Interviewer: The target is cytochrome b pre-mRNA-processing protein 3 from Stappia: MVFGLFRRRQRPEVIAAYTAIVAQARQPWLYVRYNVPDTVDGRFEMIMLHMILVLNRLRGEGDVAADFSQQLFDTFFADMDGSLREMGVGDLGVPKKVKKMAEAFYGRAGAIAEALAADGLQELENVVDRNLFADAPDAVASHAIARYLRTAADRLAHQDASSIIGGGPVWPEEPTDIG

The starting minibinder is: MSRKEVVKEVSKNISKFLYKLWLDVPFSDDYKEFMSEIADNPEEDLDEMMDKLREILESLGISEDKIEEIVEMGRILFEYLKELHEIDNELENN

Computed backbone of the complex, before any changes:
């Protein structure tokens, strides 16, 4: 977990929401059932995608939501920097990694916003395929994660912004295998 | 400033810059291209990069007050990225 977050004056609800985002992004069933790559890059991609869903939901919801969203951004980037140092990643310069993460984040945010506005799952599948399965394409996995992300976005759309801020995002549960 | 302190400032200022862009700037192909360019060219002339950003924001109809704020955030971020790049070059040359 991010050590520095407990020493910053982040609001408790921000820390709780970020913790819920990470916890959901790391749910084992996403990796086991849907074959999300259980690698450093795959885990970071999942956290980033879940962050984007929450930030997209809160966009345009007023000043309280904007401040909350800024603090989530702060927490995400602080956590990524702390996690990289704890894992001993030393071959890439930290500025390059932070720039690449920022570039990746903005590219995904735009692509997700466009994909969620589109009918059907095709655009969302394309985003998932390109970002999670580039090294080992898996159309079945990409479709499953795209459905999951759409379901997650729909769940967030049915939460009031104040509920997300005060109580954190509510995520989909593992689908049952009955049927 | 120590390397650790510069990294912390980079992370903070990236967060501020990206959130402000997320909040105030509609997605466009020009903007996506600009973000890719800054990620790939840390040695680029700062004034030239900020002029490009300003032109893009103007073309998207962003108000002058917001453009000034966004460009200033970008300048602060880019200056920290250059400082960190210089620190890392010193470490590699040791």
């Amino acid at each position: 977990m991010v050590f520095g977050l407990f020493r910053r004056r982040q609001r408790p609800e921000v820390i709780a929401a970020y913790t819920a985002i990470v916890a959901q992004a790391r749910q084992p069933w996403l990796y086991v059932r849907y074959n999300v790559p259980d690698t450093v890059d795959g885990r970071f991609e999942m956290i980033m995608l879940h962050m984007i869903l929450v930030l997209n939901r809160l966009r345009g919801e007023g000043d309280v939501a904007a401040d909350f969203s800024q603090q989530l951004f702060d927490t995400f980037f602080a956590d990524m920097d702390g996690s990289l140092r704890e894992m001993g990643v030393g071959d890439l310069g930290v500025p390059k990694k932070v720039k690449k993460m920022a570039e990746a984040f903005y590219g995904r945010a735009g692509a997700i916003a466009e994909a969620l506005a589109a009918d059907g799952l095709q655009e969302l599948e394309n985003v998932v395929d390109r970002n999670l399965f580039a090294d080992a394409p898996d159309a079945v996995a990409s479709h499953a994660i795209a459905r999951y992300l759409r379901t997650a976005a729909d769940r967030l759309a049915h939460q009031d912004a104040s509920s997300i801020i005060g109580g954190g995002p509510v995520w989909p549960e593992e689908p049952t295998d009955i049927g | 400033m120590s390397r650790k302190e510069v990294v912390k400032e980079v992370s903070k200022n990236i967060s501020k810059f990206l959130y402000k862009l997320w909040l105030d700037v509609p997605f466009s192909d020009d903007y996506k291209e600009f973000m890719s360019e800054i990620a790939d060219n840390p040695e680029e002339d700062l004034d030239e990069m900020m002029d490009k950003l300003r032109e893009i924001l103007e073309s998207l109809g962003i108000s002058e007050d917001k453009i000034e704020e966004i460009v200033e955030m970008g300048r602060i971020l880019f200056e920290y990225l250059k400082e960190l790049h210089e620190i890392d070059n010193e470490l590699e040359n040791n």

Designer: All structures and effects described here are computed predictions, plausible but untested.

Interviewer: In the binder, S11 on helix 1 grazes target F77 and D81, while loop residue F27 rests on target Y106, A109 and G110. Is S11M/F27H expected to enhance or reduce affinity?

Designer: It is expected to enhance it, and becomes the baseline. M11 packs against target F77, M80 and V98; H27 keeps Y106 and hydrogen-bonds to the G110 backbone. Methionine may fill a hydrophobic gap, but neither replacement is tested alone.

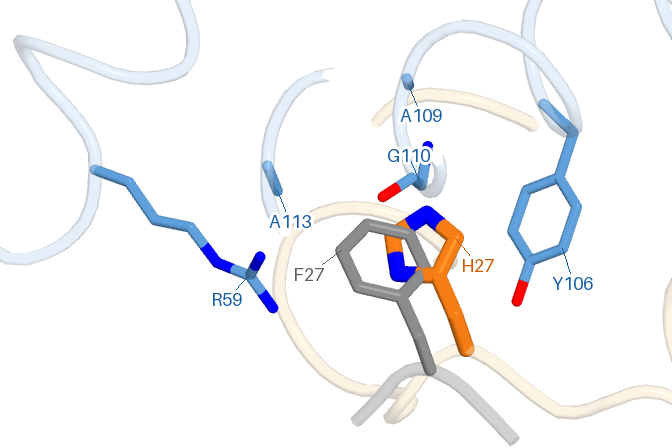
F27H, old side chain gray and new orange, with target R59, Y106, A109 and G110 in blue. Only one of the repeated predictions is pictured each time, with dashes for its possible hydrogen bonds; the discussion ignores those that don't recur across predictions.

Interviewer: Y19, on helix 1, touches target S69, Q70 and F73 and hydrogen-bonds to the A66 backbone. How does Y19M alter recognition?

Designer: Predicted recognition improves, so M19 stays. It trades the hydrogen bond for contact with target L55, suggesting that a flexible hydrophobic chain fits better here.

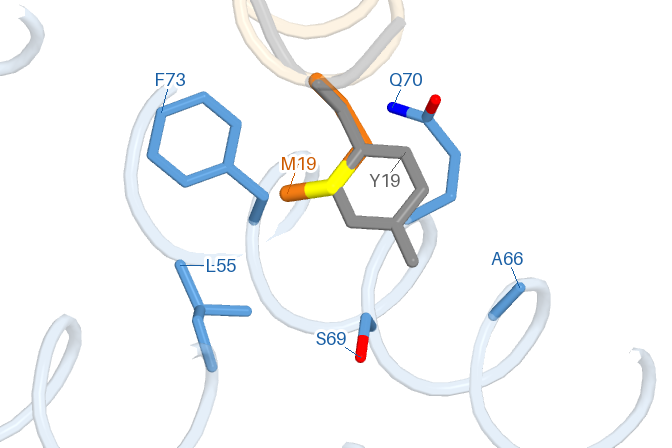
Y19M with target L55, A66, S69, Q70 and F73.

Interviewer: E9, also on helix 1, makes no lasting target contact. Would you expect E9I to destabilise the complex?

Designer: No, stability likely stays about the same, presumably because isoleucine makes none either. The baseline keeps E9.

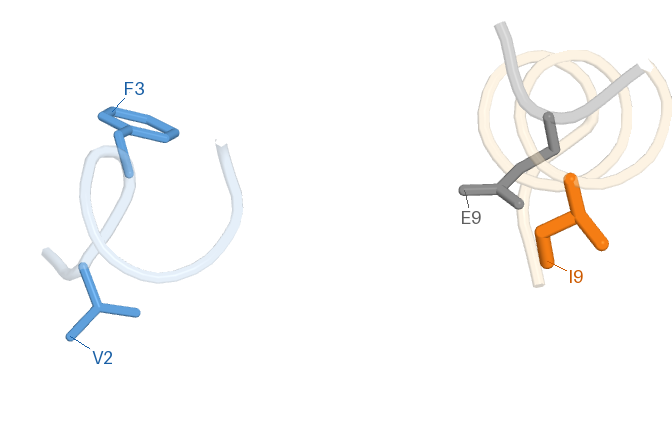
E9I with target V2 and F3.

Interviewer: M11 now touches target F77, L84 and V98, while its neighbour K12 has no steady partner. Should M11W/K12V raise or lower affinity?

Designer: It is expected to lower it, so both are dropped. The binder sits differently, with W11 against target K99 and V12 brushing F77 and V98. Tryptophan may be too bulky, though V12 could contribute.

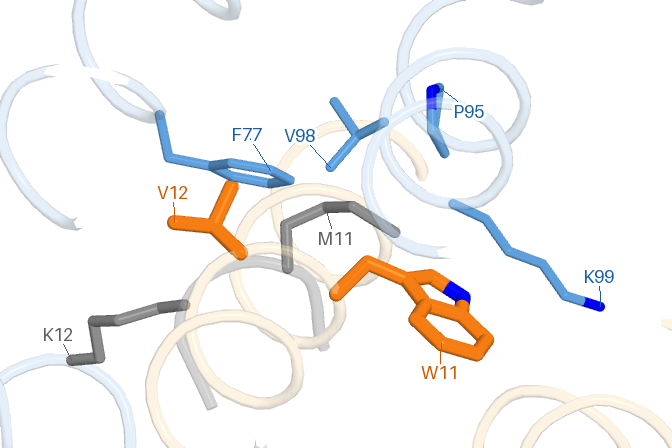
M11W/K12V with target F77, V98 and K99, the old binder laid onto the new pose.

Interviewer: H27 lies against target Y106 and G110; E92, on binder helix 4, has no regular contact. What does H27D/E92W do to recognition?

Designer: Modelled recognition worsens, and the baseline stands. D27 forms a salt bridge with target R59, and W92 meets target L92. These gains may not repay losing the ring's packing and contacts elsewhere with target D74, K99 and E103.

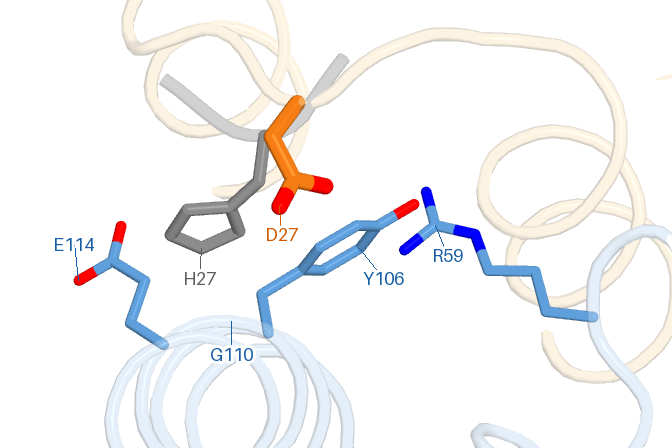
H27D with target R59, Y106, G110 and E114.

Interviewer: K8, on helix 1, sits near the like charge of target R7. Would K8N/H27Q, which also replaces that loop histidine, destabilise the complex?

Designer: Yes, it likely would, so neither is kept. N8 removes the repulsion, but Q27 touches only target Y106, and binder S15 loses its hydrogen bond to the target's D74 backbone. Glutamine may cover this surface less well than a ring.

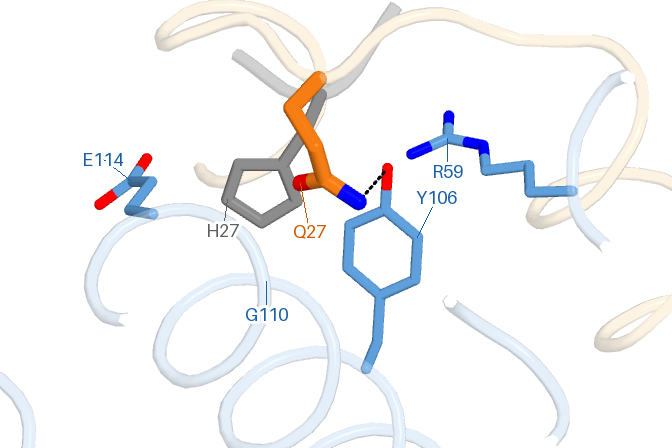
H27Q with target R59, Y106, G110 and E114.

Interviewer: H27Y/H85D changes the same histidine and one on helix 4 that skims target P95. Is it expected to enhance or reduce affinity?

Designer: Expected to do neither, so the baseline holds. Y27 adds target E114 to Y106 and G110, and D85 forms a salt bridge with target K99. The contacts don't explain the lack of gain.

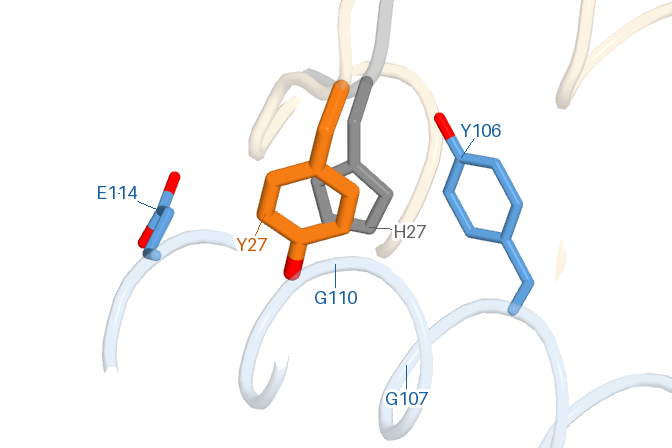
H27Y with target Y106, G110 and E114.

Interviewer: In the binder's loops, M1 has no steady partner and N41 just reaches target K99. How does M1R/N41D alter recognition?

Designer: Predicted recognition is essentially unchanged, and neither is adopted. R1 stays free and D41 still only grazes K99, probably too lightly for its charge to matter.

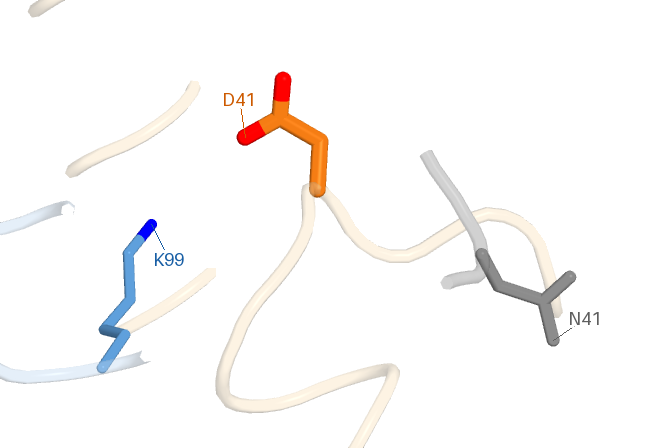
N41D with target K99, the old binder laid onto the new pose.

Interviewer: M35, on helix 2, packs against target A102, E103 and Y106. Would you expect M35F to destabilise the complex?

Designer: No, the complex is likely stabilised, and F35 joins the baseline. It touches the same residues, so its rigid aromatic ring may simply fit better beside Y106.

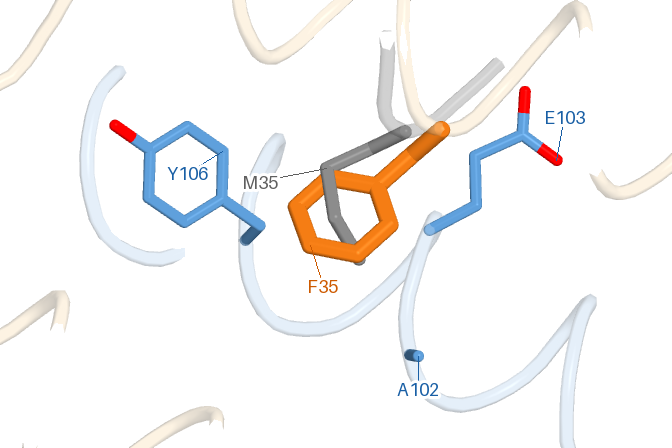
M35F with target A102, E103 and Y106.

Interviewer: F35R/D88A replaces that ring and a helix 4 aspartate touching target L92. Is affinity expected to rise or fall?

Designer: It is predicted to fall sharply, so both are discarded. A88 still touches L92, while R35 retains only target Y106. A charge in this snug site is a plausible cause, though its effect isn't isolated.

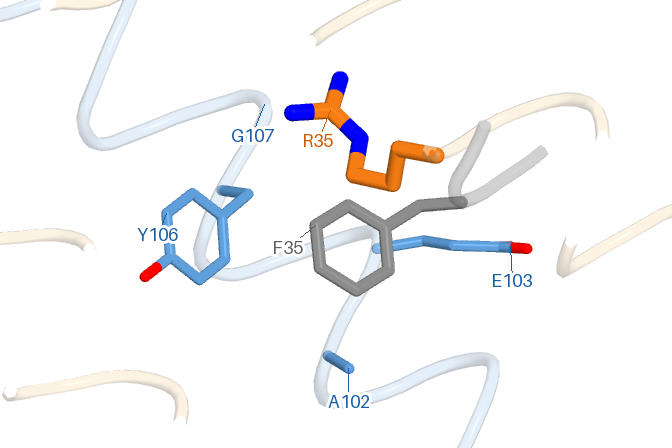
F35R with target A102, E103 and Y106.

Interviewer: P26, in the binder's loop, lightly touches target Y106. How does P26I affect recognition?

Designer: Predicted recognition becomes far worse, so proline stays. I26 brushes target R59, the binder shifts, and helix 1 loses contacts with target Q70, V98 and A102 while gaining others. Proline probably holds the loop in shape.

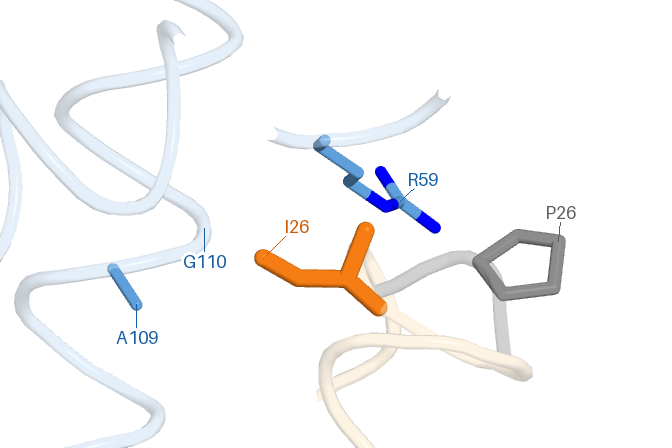
P26I with target R59, A109 and G110, the old binder laid onto the new pose.

Interviewer: H27 contacts target Y106 and G110, and Y31 on binder helix 2 also meets Y106. Would H27F/Y31M destabilise the complex?

Designer: No, it is likely much more stable, making this variant the baseline. The restored F27 covers target Y106, G110 and E114, while M31 keeps Y106 and binder K32 joins it there. Hydrophobic packing around that tyrosine may improve, but the credit belongs to the pair.

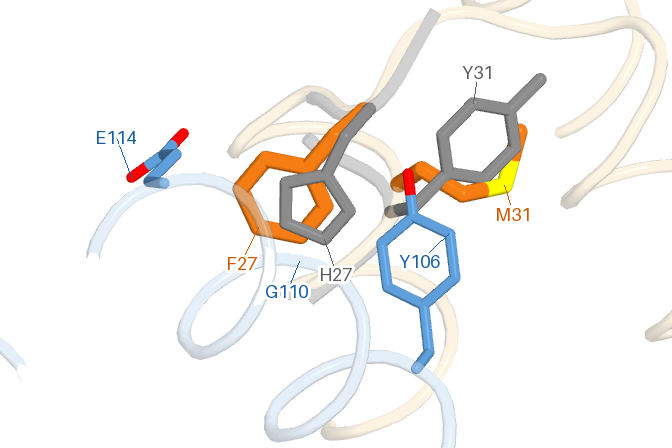
H27F/Y31M with target Y106, G110 and E114.

Interviewer: L91, on binder helix 4, leans on target L92. Is L91V expected to enhance or reduce affinity?

Designer: Expected to do neither, and leucine remains. The shorter valine loses that contact, which suggests it contributes little.

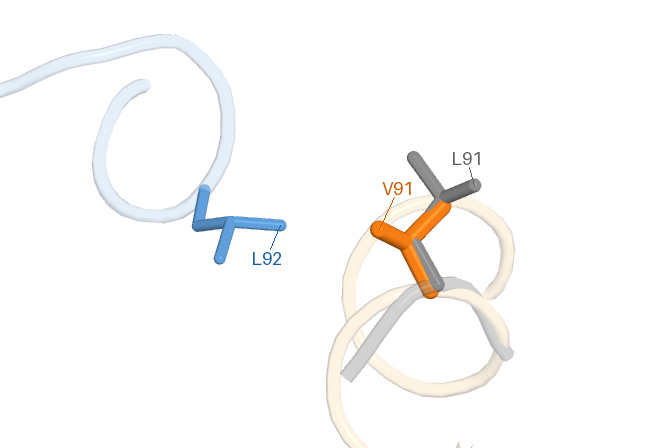
L91V with target L92.

Interviewer: Binder F35 meets target A102, E103 and Y106, and binder L84, on helix 4, meets target V94 and P95. How does F35H/L84K alter recognition?

Designer: Modelled recognition worsens, so the baseline stands. H35 keeps the same neighbours; K84 loses target V94 but hydrogen-bonds to the D91 backbone. Both replacements add polarity where hydrophobic packing may be preferred, and either could be responsible.

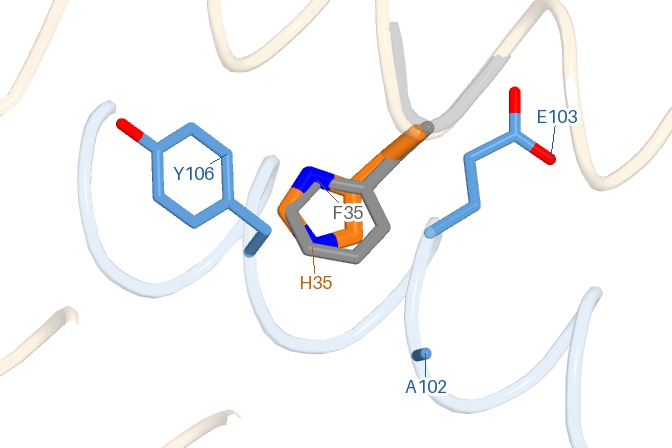
F35H with target A102, E103 and Y106.

Interviewer: L81, on helix 4, nestles against target P95, V98 and K99. Would you expect L81G to destabilise the complex?

Designer: Yes, likely severely, so L81 is retained. Glycine loses those contacts, and binder L84 loses target V94. The missing side chain probably leaves a cavity, and glycine may also loosen the helix.

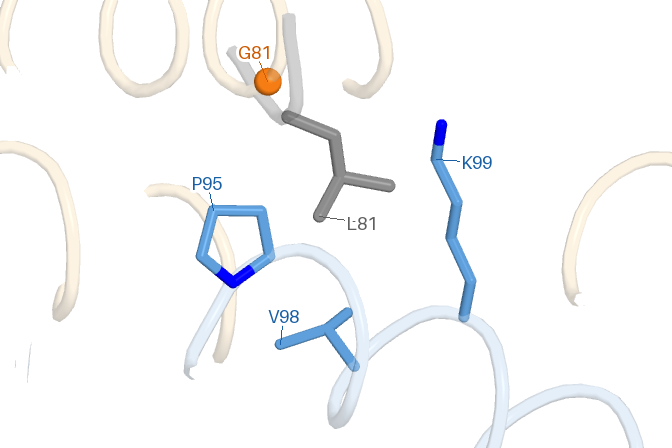
L81G with target P95, V98 and K99.

Interviewer: Binder F27 spans target Y106, G110 and E114. Should F27M raise or lower affinity?

Designer: It is expected to lower it, so F27 stays. Methionine keeps Y106 and G110 but misses E114, suggesting that a broad ring covers this patch better.

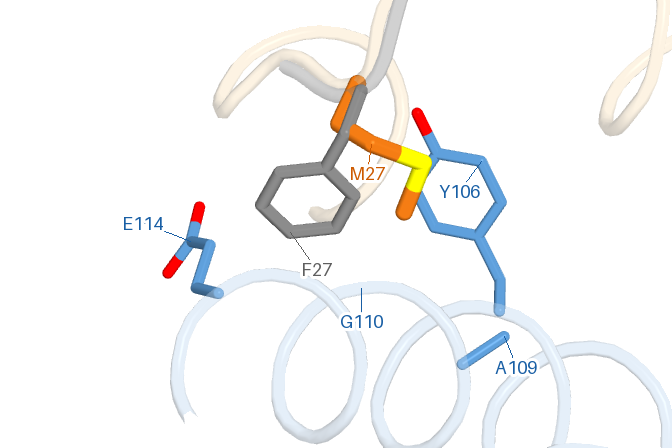
F27M with target Y106, A109, G110 and E114.

Interviewer: Which variant ranks best overall?

Designer: The one carrying S11M/Y19M/Y31M/M35F, predicted to bind far better than the start: MSRKEVVKEVMKNISKFLMKLWLDVPFSDDMKEFFSEIADNPEEDLDEMMDKLREILESLGISEDKIEEIVEMGRILFEYLKELHEIDNELENN

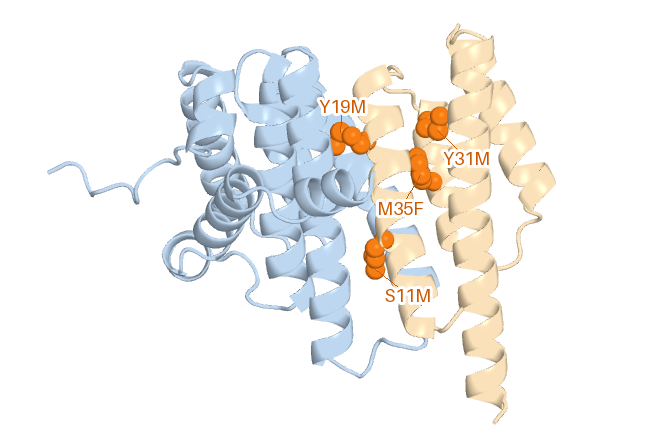
The final complex, target pale blue and binder pale orange, with side chains that differ from the start as orange spheres.

Interviewer: What does this target want from a binder?

Designer: The predictions favor broad hydrophobic contact. On binder helix 1, M11, I14 and L18 gather around target F77, while M19, preferred over tyrosine, joins W22 against target L55. Binder F27, M31 and F35 surround target Y106, with phenylalanine beating methionine at both 27 and 35. On helix 4, L81 and L84 supply aliphatic packing around target P95. Polar support, not tested by replacement, includes binder S15 with target Q70 and D74, and binder D40 with target K100.

The predictions also favor keeping proline at 26 and avoiding glycine at 81. Less certainly, since these replacements come in pairs, they argue against tryptophan at 11, aspartate or glutamine at 27, arginine or histidine at 35, and lysine at 84. Added salt bridges and hydrogen bonds appear to be poor substitutes for well-fitted packing.